# Tuning a nanobody against a NUDIX protein

The target is a NUDIX domain-containing protein from Actinomycetes.

Target sequence: MTEPTRRVASYGVCVSDGALLMVVVTDPTDGQETRTLPGGGVDPLEDPVDTVIREVAEETGRTAQVVRLLGVDSRVIPAHDAVRGVPHQNIGIFYEVSLTDSDRDLRAEASGDTRKPSWIPLDQVTSLRRSGLVDVGRRLLETRPATGHFPDPPCPGDNPLIRH

Starting nanobody, numbered sequentially along its chain: EVQLVESGGGVVQPGGSLRLSCAASGFLFSDVLTSWVRQAPGKGPEWVSYIEPDDGSTRYADSVKGRFTISRDNSKNTLYLQMNSLRPEDTALYYCAKPYHDGDDGEVILSSQGTLVTVSS

Modelled complex:
Amino acid sequence: MTEPTRRVASYGVCVSDGALLMVVVTDPTDGQETRTLPGGGVDPLEDPVDTVIREVAEETGRTAQVVRLLGVDSRVIPAHDAVRGVPHQNIGIFYEVSLTDSDRDLRAEASGDTRKPSWIPLDQVTSLRRSGLVDVGRRLLETRPATGHFPDPPCPGDNPLIRH
Amino acid sequence: EVQLVESGGGVVQPGGSLRLSCAASGFLFSDVLTSWVRQAPGKGPEWVSYIEPDDGSTRYADSVKGRFTISRDNSKNTLYLQMNSLRPEDTALYYCAKPYHDGDDGEVILSSQGTLVTVSS
């Protein structure tokens, strides 16, 4: 038996003028799009704070600073839903971020402008096809739990990681 | 449109063999890991096997090692499962699967309807 797989990622929660900074993840095999938070996997030997700053720059073209740690979310996919047949864990580290380069337009890096960064009014977020990460990040920002733990909502039946 | 269509299921005696096929379309089949999953009547799903796209390396659940062989043909966009020495406990709905990305984590699968395999005297 092989051991469970694990990933560590950092995500940025950035709210400005009542809108949430969001990006699109495009499934590289079929082009299906899902909105999510800017962020991504922590590179080898990288500090998670540096990860979120790097990912915001890459995905939105903007310079961010970390305002605070919001929390840590652990999502476990059982073996039968995992591509390699072992349980898979994503450990997500959520930061509140602010942009320090005022008045710049959003754009992804020139060679990879596939992330479609945008400001989405907060009252429109719940109507989007979106990653569950968006809801976790928003709840952490809204409730600011002392432990940094947000109690998991029930997973949707069709895809446990996608919300509508 | 993404499609994964399984075929080759049926009724077979214990000790027999079957070959399952999964025809893929609407995605870059040659670039993705693909896998087989099965669900026996009244049981939860069980992962069976996967094959890596780049080097063709394979992994199998212990319950099928030495009896089942996964393979792929990129020219036909088709995944295969050769099942030998079948046993009654191999009775299940078999379906193929591909990765699905959620927040840039590509470890979750997306699967389809499946093909039924029944092993009985």

Every structure and outcome here is computed rather than measured, with each effect reflecting how a structure prediction model rates the interface.

## 1. What do D102I, V108T and I109L do together?

Prediction: This mutant is expected to be a weaker binder than the starting design, which remains the baseline. Leu109 adds a contact with target Ala82, and Ile102 rests against target Leu161 as aspartate did. The more polar Thr108 only grazes the target, where valine packed against its Ile77 and Leu161.

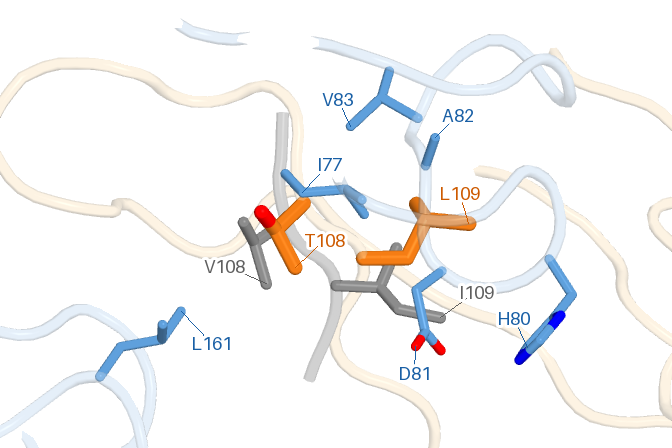
I109L and V108T, with old side chains gray, new ones orange and target residues, including Ile77, Ala82 and Leu161, blue. In every panel, a dashed line is a polar contact in that particular model; the description keeps to bonds found in a majority of the models.

## 2. How about F27I, Y50F and I109T?

Prediction: A much weaker binder is expected, with no reliable placement on the target. In the baseline, Phe27 lies against target Thr29 and Asp30, Tyr50 against target Arg84, and Ile109 against target Asp81 and Val83. Disturbing three patches at once may be too much.

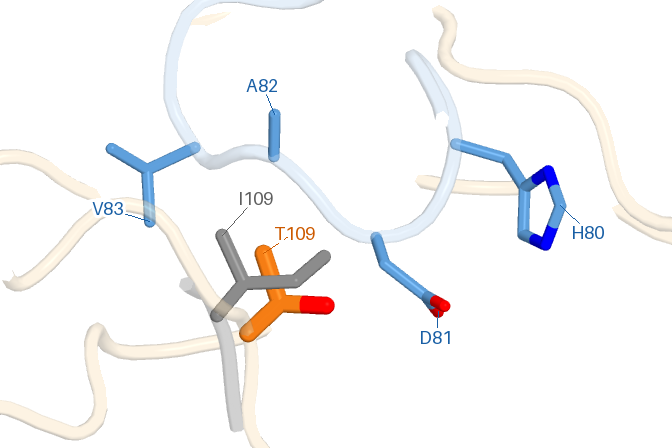
I109T beside target His80, Asp81, Ala82 and Val83.

## 3. What happens with just V108T and I109L?

Prediction: The mutant is expected to be a stronger binder and becomes the baseline. Leu109 keeps the backbone hydrogen bond to target Asp81 and adds target Ala82, perhaps because its different branching fits this loop better. Thr108 contacts target Leu161, and the binder's Asp105 gains a salt bridge to target Arg7. Mutant 1 differs only by D102I, so that substitution is the liability in this setting.

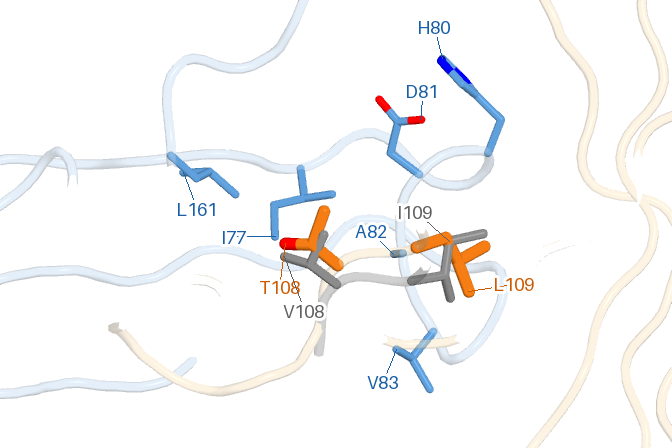
V108T and I109L near target Asp81, Ala82, Val83 and Leu161.

## 4. What follows from H101F and D102N?

Prediction: Expect a weaker binder than the new baseline. Phe101 adds contact with target Pro28, and Asn102 with target Ile162. However, binder positions 101 and 103 lose backbone hydrogen bonds to target Asp27 and Thr36, and Asp105 loses its salt bridge to target Arg7. The extra packing apparently cannot compensate.

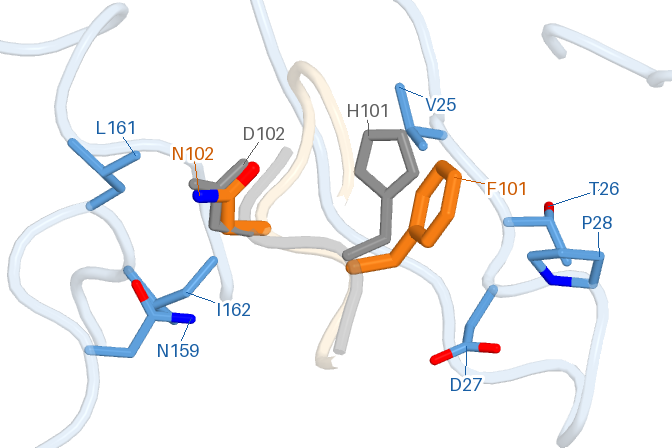
H101F and D102N with target Asp27, Pro28, Leu161 and Ile162.

## 5. How do E107Q and T108I fare?

Prediction: Together they are expected to make a weaker binder. Gln107 keeps the backbone bond to target Val83, while Ile108 trades target Leu161 for Ile77 and Pro160. The cost may lie earlier in the binder's loop, where Gly103 and Asp104 lose hydrogen bonds to target Thr36 and Asn90.

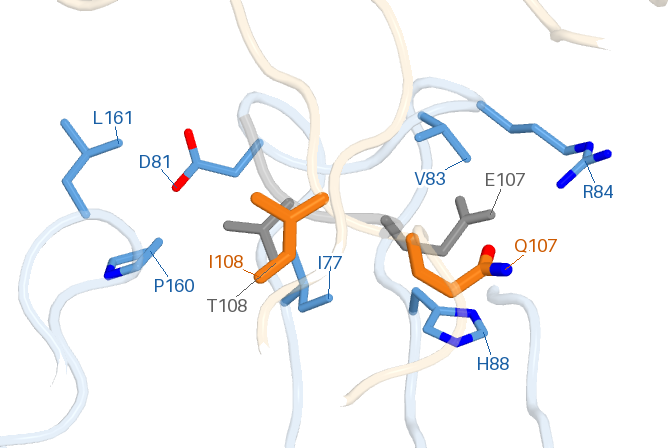
E107Q and T108I near target Ile77, Val83, Pro160 and Leu161.

## 6. What if L33P accompanies D102I?

Prediction: This is expected to be a much weaker binder. Pro33 still meets target Val83, and Ile102 adds target Thr34 and Ile162. But the binder's Leu28 and Val32 both let go of target Thr29, and Gly103 loses its bond to target Thr36, which may outweigh the gains.

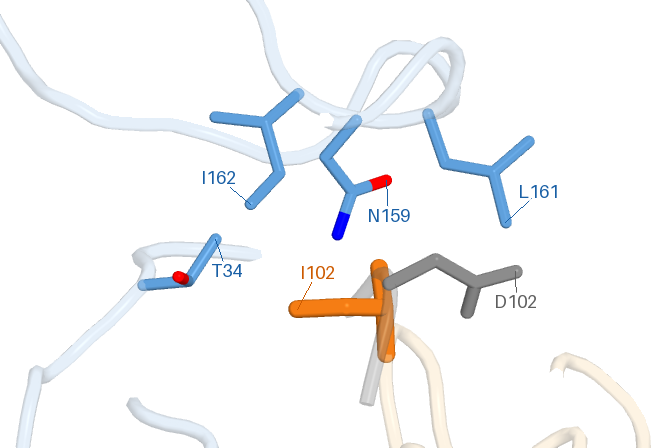
D102I among target Thr34, Asn159, Leu161 and Ile162.

## 7. Where do T34S, D102I and E107Q lead?

Prediction: The expected result is a much weaker binder, with no trustworthy bound structure. The binder's Thr34 has no consistent target contact in the baseline, and the other two substitutions each remove a negative charge. The contacts do not reveal the cause.

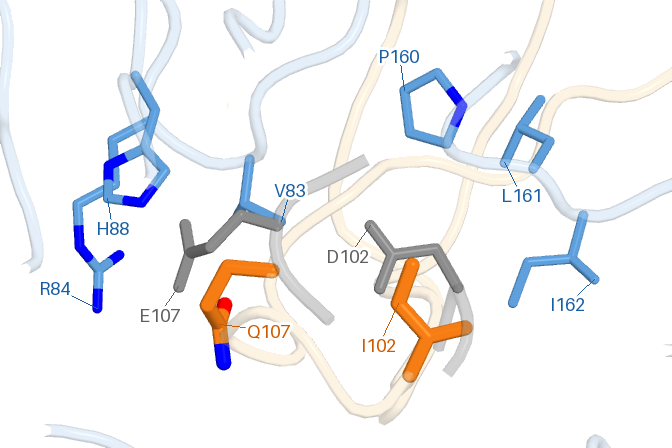
E107Q and D102I with target Val83, His88 and Leu161.

## 8. What is the effect of D102N, G103L and D104N?

Prediction: A far weaker binder is expected, and its position is uncertain. In the baseline, Asp104 forms a salt bridge with target Arg7, which neutral asparagine cannot reproduce. Gly103 bonds through its backbone to target Thr36, and leucine may not allow the same loop shape.

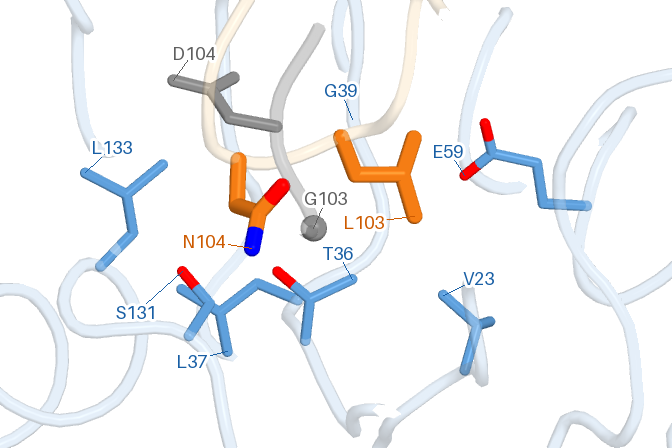
D104N and G103L near target Thr36, Ser131 and Leu133.

## 9. How does the binder respond to K98Y, E107Y and L109W?

Prediction: It is expected to be a much weaker binder, with no dependable docking arrangement. The replaced residues hydrogen-bond to target Thr29, Val83 and Asp81, respectively, the last two backbone to backbone. Three bulky aromatic side chains may crowd these close approaches.

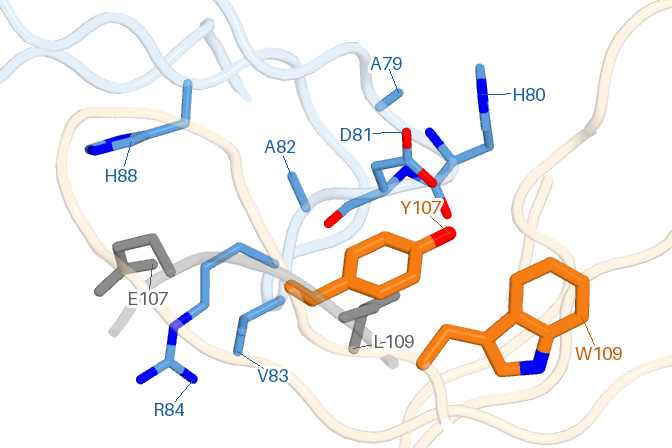
E107Y and L109W, laid onto the baseline's pose, beside target Asp81, Val83 and His88.

## 10. What about L28T, D102T and L109F?

Prediction: Expect a much weaker binder that cannot be placed with confidence. The baseline's Leu28 and Leu109 make backbone hydrogen bonds to target Thr29 and Asp81. Such bonds need no particular side chain, but new shapes could push the backbones out of alignment.

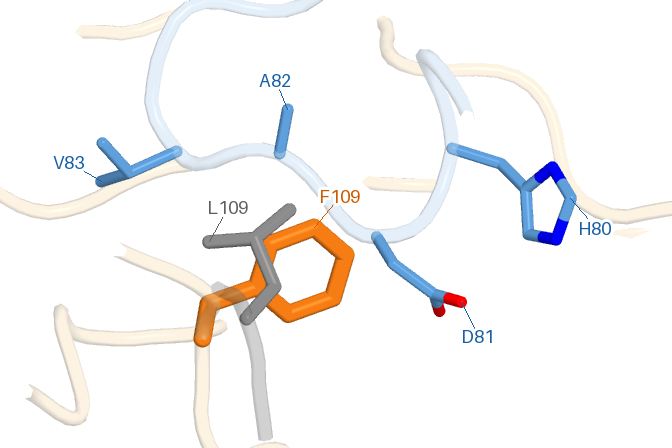
L109F alongside target His80, Asp81, Ala82 and Val83.

## 11. What comes of Y100V, H101Y and G106E?

Prediction: This mutant is expected to be a much stronger binder, and all three substitutions enter the baseline. The new residues only brush the target, so their own contacts do not explain the gain. The effect may be indirect: the binder's Leu33 and Trp47 now lean on target Arg84, and Asp102 hydrogen-bonds to target Ser131, although other hydrogen bonds disappear.

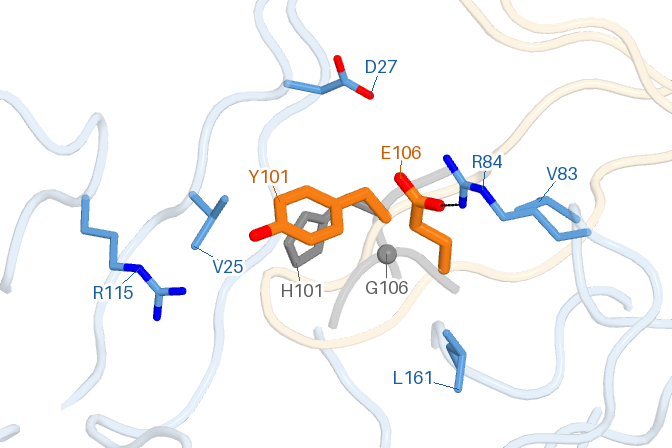
H101Y and G106E with target Asp27, Val83, Arg84 and Leu161.

## 12. How do L33P, D102I and E107Q affect this baseline?

Prediction: They are expected to give a stronger binder and are carried forward. Position 102 gives up a salt bridge to target Arg75 and a hydrogen bond to target Ser131, but isoleucine nestles among the target's Val25, Thr34, Ser131 and Ile162, a partly nonpolar patch that plausibly suits it. Pro33 contacts target Val83, Gln107 contacts target Leu161, and the binder's Trp47 and Arg59 gain hydrogen bonds to the target backbone.

All three substitutions appeared in earlier mutants predicted to be weaker, suggesting that their value depends on the surrounding sequence.

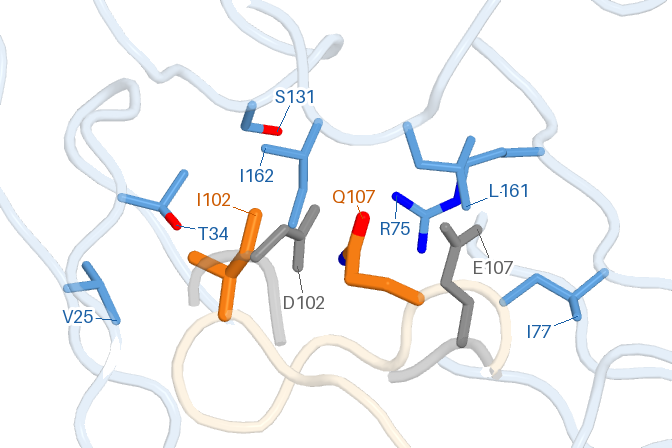
D102I and E107Q among target Val25, Thr34, Ser131, Leu161 and Ile162.

## 13. What changes with F27A, Y50W and R59N?

Prediction: A weaker binder is expected. Trp50 retains target Arg84 and also reaches target Thr2. The other two side chains are probably too short: Ala27 loses contact with target Asp30, and Asn59 loses the hydrogen bond to the backbone of target Arg84.

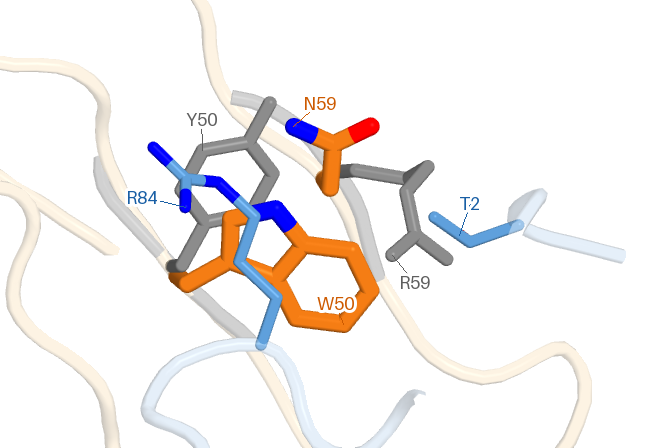
Y50W and R59N near target Thr2 and Arg84, with the old binder laid onto the new pose.

## 14. How do I102F, Q107E and L109I compare with the baseline?

Prediction: The mutant is expected to be a weaker binder. Phe102 picks up target Leu161 but loses target Val25, perhaps because a flat ring fits the patch differently. Glu107 only skims target Leu161, where glutamine packed, and Ile109 keeps the same partners as leucine.

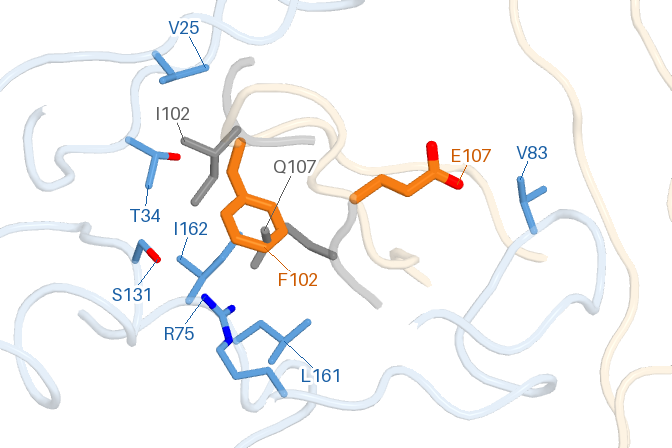
I102F and Q107E with target Val25, Thr34, Leu161 and Ile162.

## 15. What does pairing L28H with K98Y do?

Prediction: The pair is expected to make a much weaker binder. His28 loses the backbone bond to target Thr29. Tyr98 touches that threonine but lacks lysine's hydrogen bond to it and, being neutral, cannot keep the salt bridge to target Asp30. Losing these polar links probably loosens the hold on this target loop.

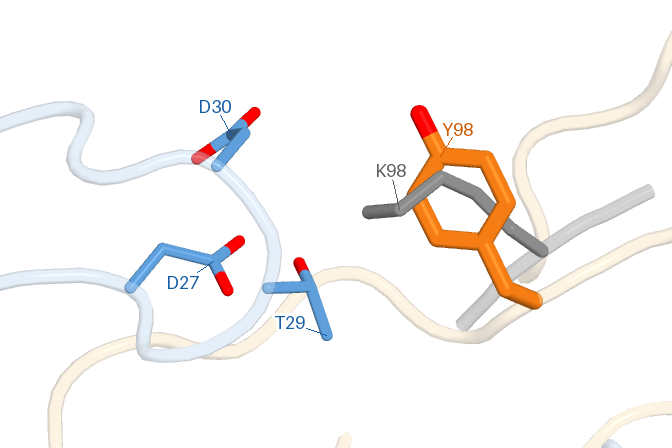
K98Y beside target Asp27, Thr29 and Asp30.

## 16. What results from P33D, V100H and Q107V?

Prediction: Expect a far weaker binder, with no convincing complex. The baseline's Pro33 sits against target Val83, so aspartate may put a charge beside a nonpolar side chain. The substitutions at binder positions 100 and 107 could also contribute.

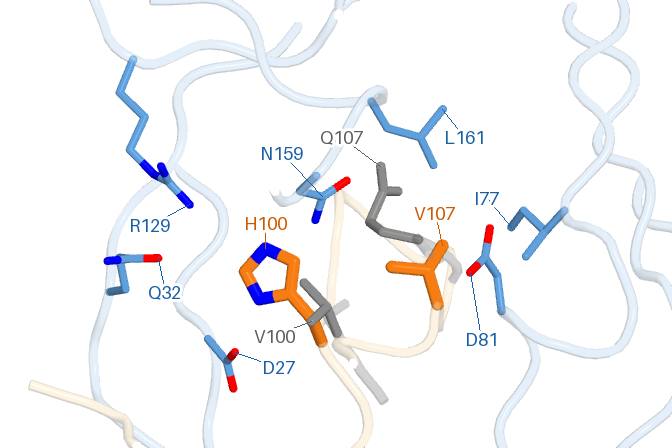
Q107V and V100H near target Asp27, Ile77 and Leu161.

## 17. How do K98R, P99I and Y101M play out?

Prediction: This mutant is expected to be a much weaker binder, so the baseline stands. The nanobody shifts on the target. Arg98 keeps a positive charge yet loses the bonds to target Thr29 and Asp30. Met101 meets target Arg7 instead of Asp27 and Thr29, while Ile99 stays on target Val83.

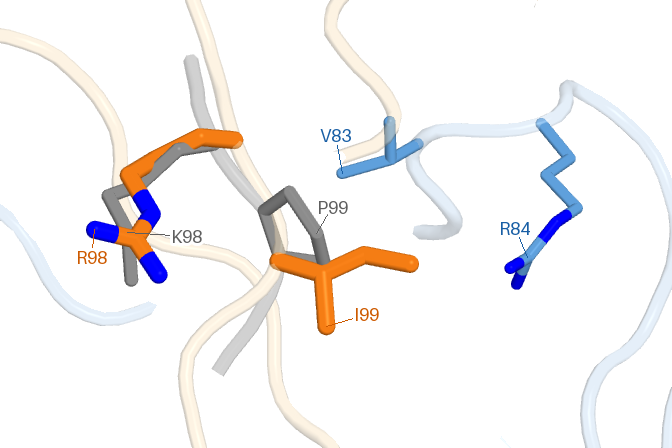
K98R and P99I near target Val83 and Arg84, with the old binder laid onto the new pose.

## What does this target want from a binder?

The best design is mutant 12, expected to be a much stronger binder than the start. It carries L33P, Y100V, H101Y, D102I, G106E, E107Q, V108T and I109L, and its interface is modelled with confidence.

Final sequence: EVQLVESGGGVVQPGGSLRLSCAASGFLFSDVPTSWVRQAPGKGPEWVSYIEPDDGSTRYADSVKGRFTISRDNSKNTLYLQMNSLRPEDTALYYCAKPVYIGDDEQTLLSSQGTLVTVSS

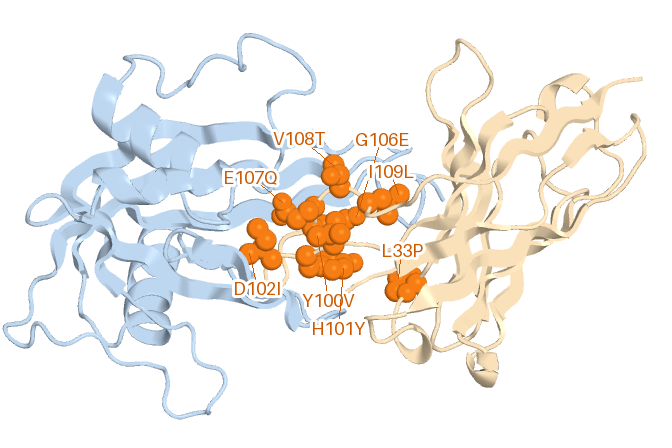
The final complex, with the target pale blue, the binder pale orange and side chains that differ from the start as orange spheres.

The predictions favor close, largely nonpolar packing around target Val83, from the binder's Pro33, Pro99 and Leu109. The neighbouring target Arg84 is met by aromatic Trp47 and Tyr50 and acidic Glu52. At target Thr29 and Asp30, the favored partners are the binder's Lys98, for a hydrogen bond and salt bridge, Phe27 for packing, and the backbone of Leu28.

In the binder's long loop, the predictions favor glycine at 103 and aspartates at 104 and 105, facing target Arg7 and Arg75. Val100, Tyr101 and Glu106 help as a group, as do Thr108 and Leu109. Hydrophobic Ile102, against target Val25 and Ile162, features in an improvement only alongside those residues, Pro33 and Gln107.

The predictions argue against replacing the binder's Leu28 or Lys98, putting a negative charge at 33, or placing threonine or a bulky aromatic at 109. Each warning comes from mutants with several substitutions, so none can be pinned on a single residue.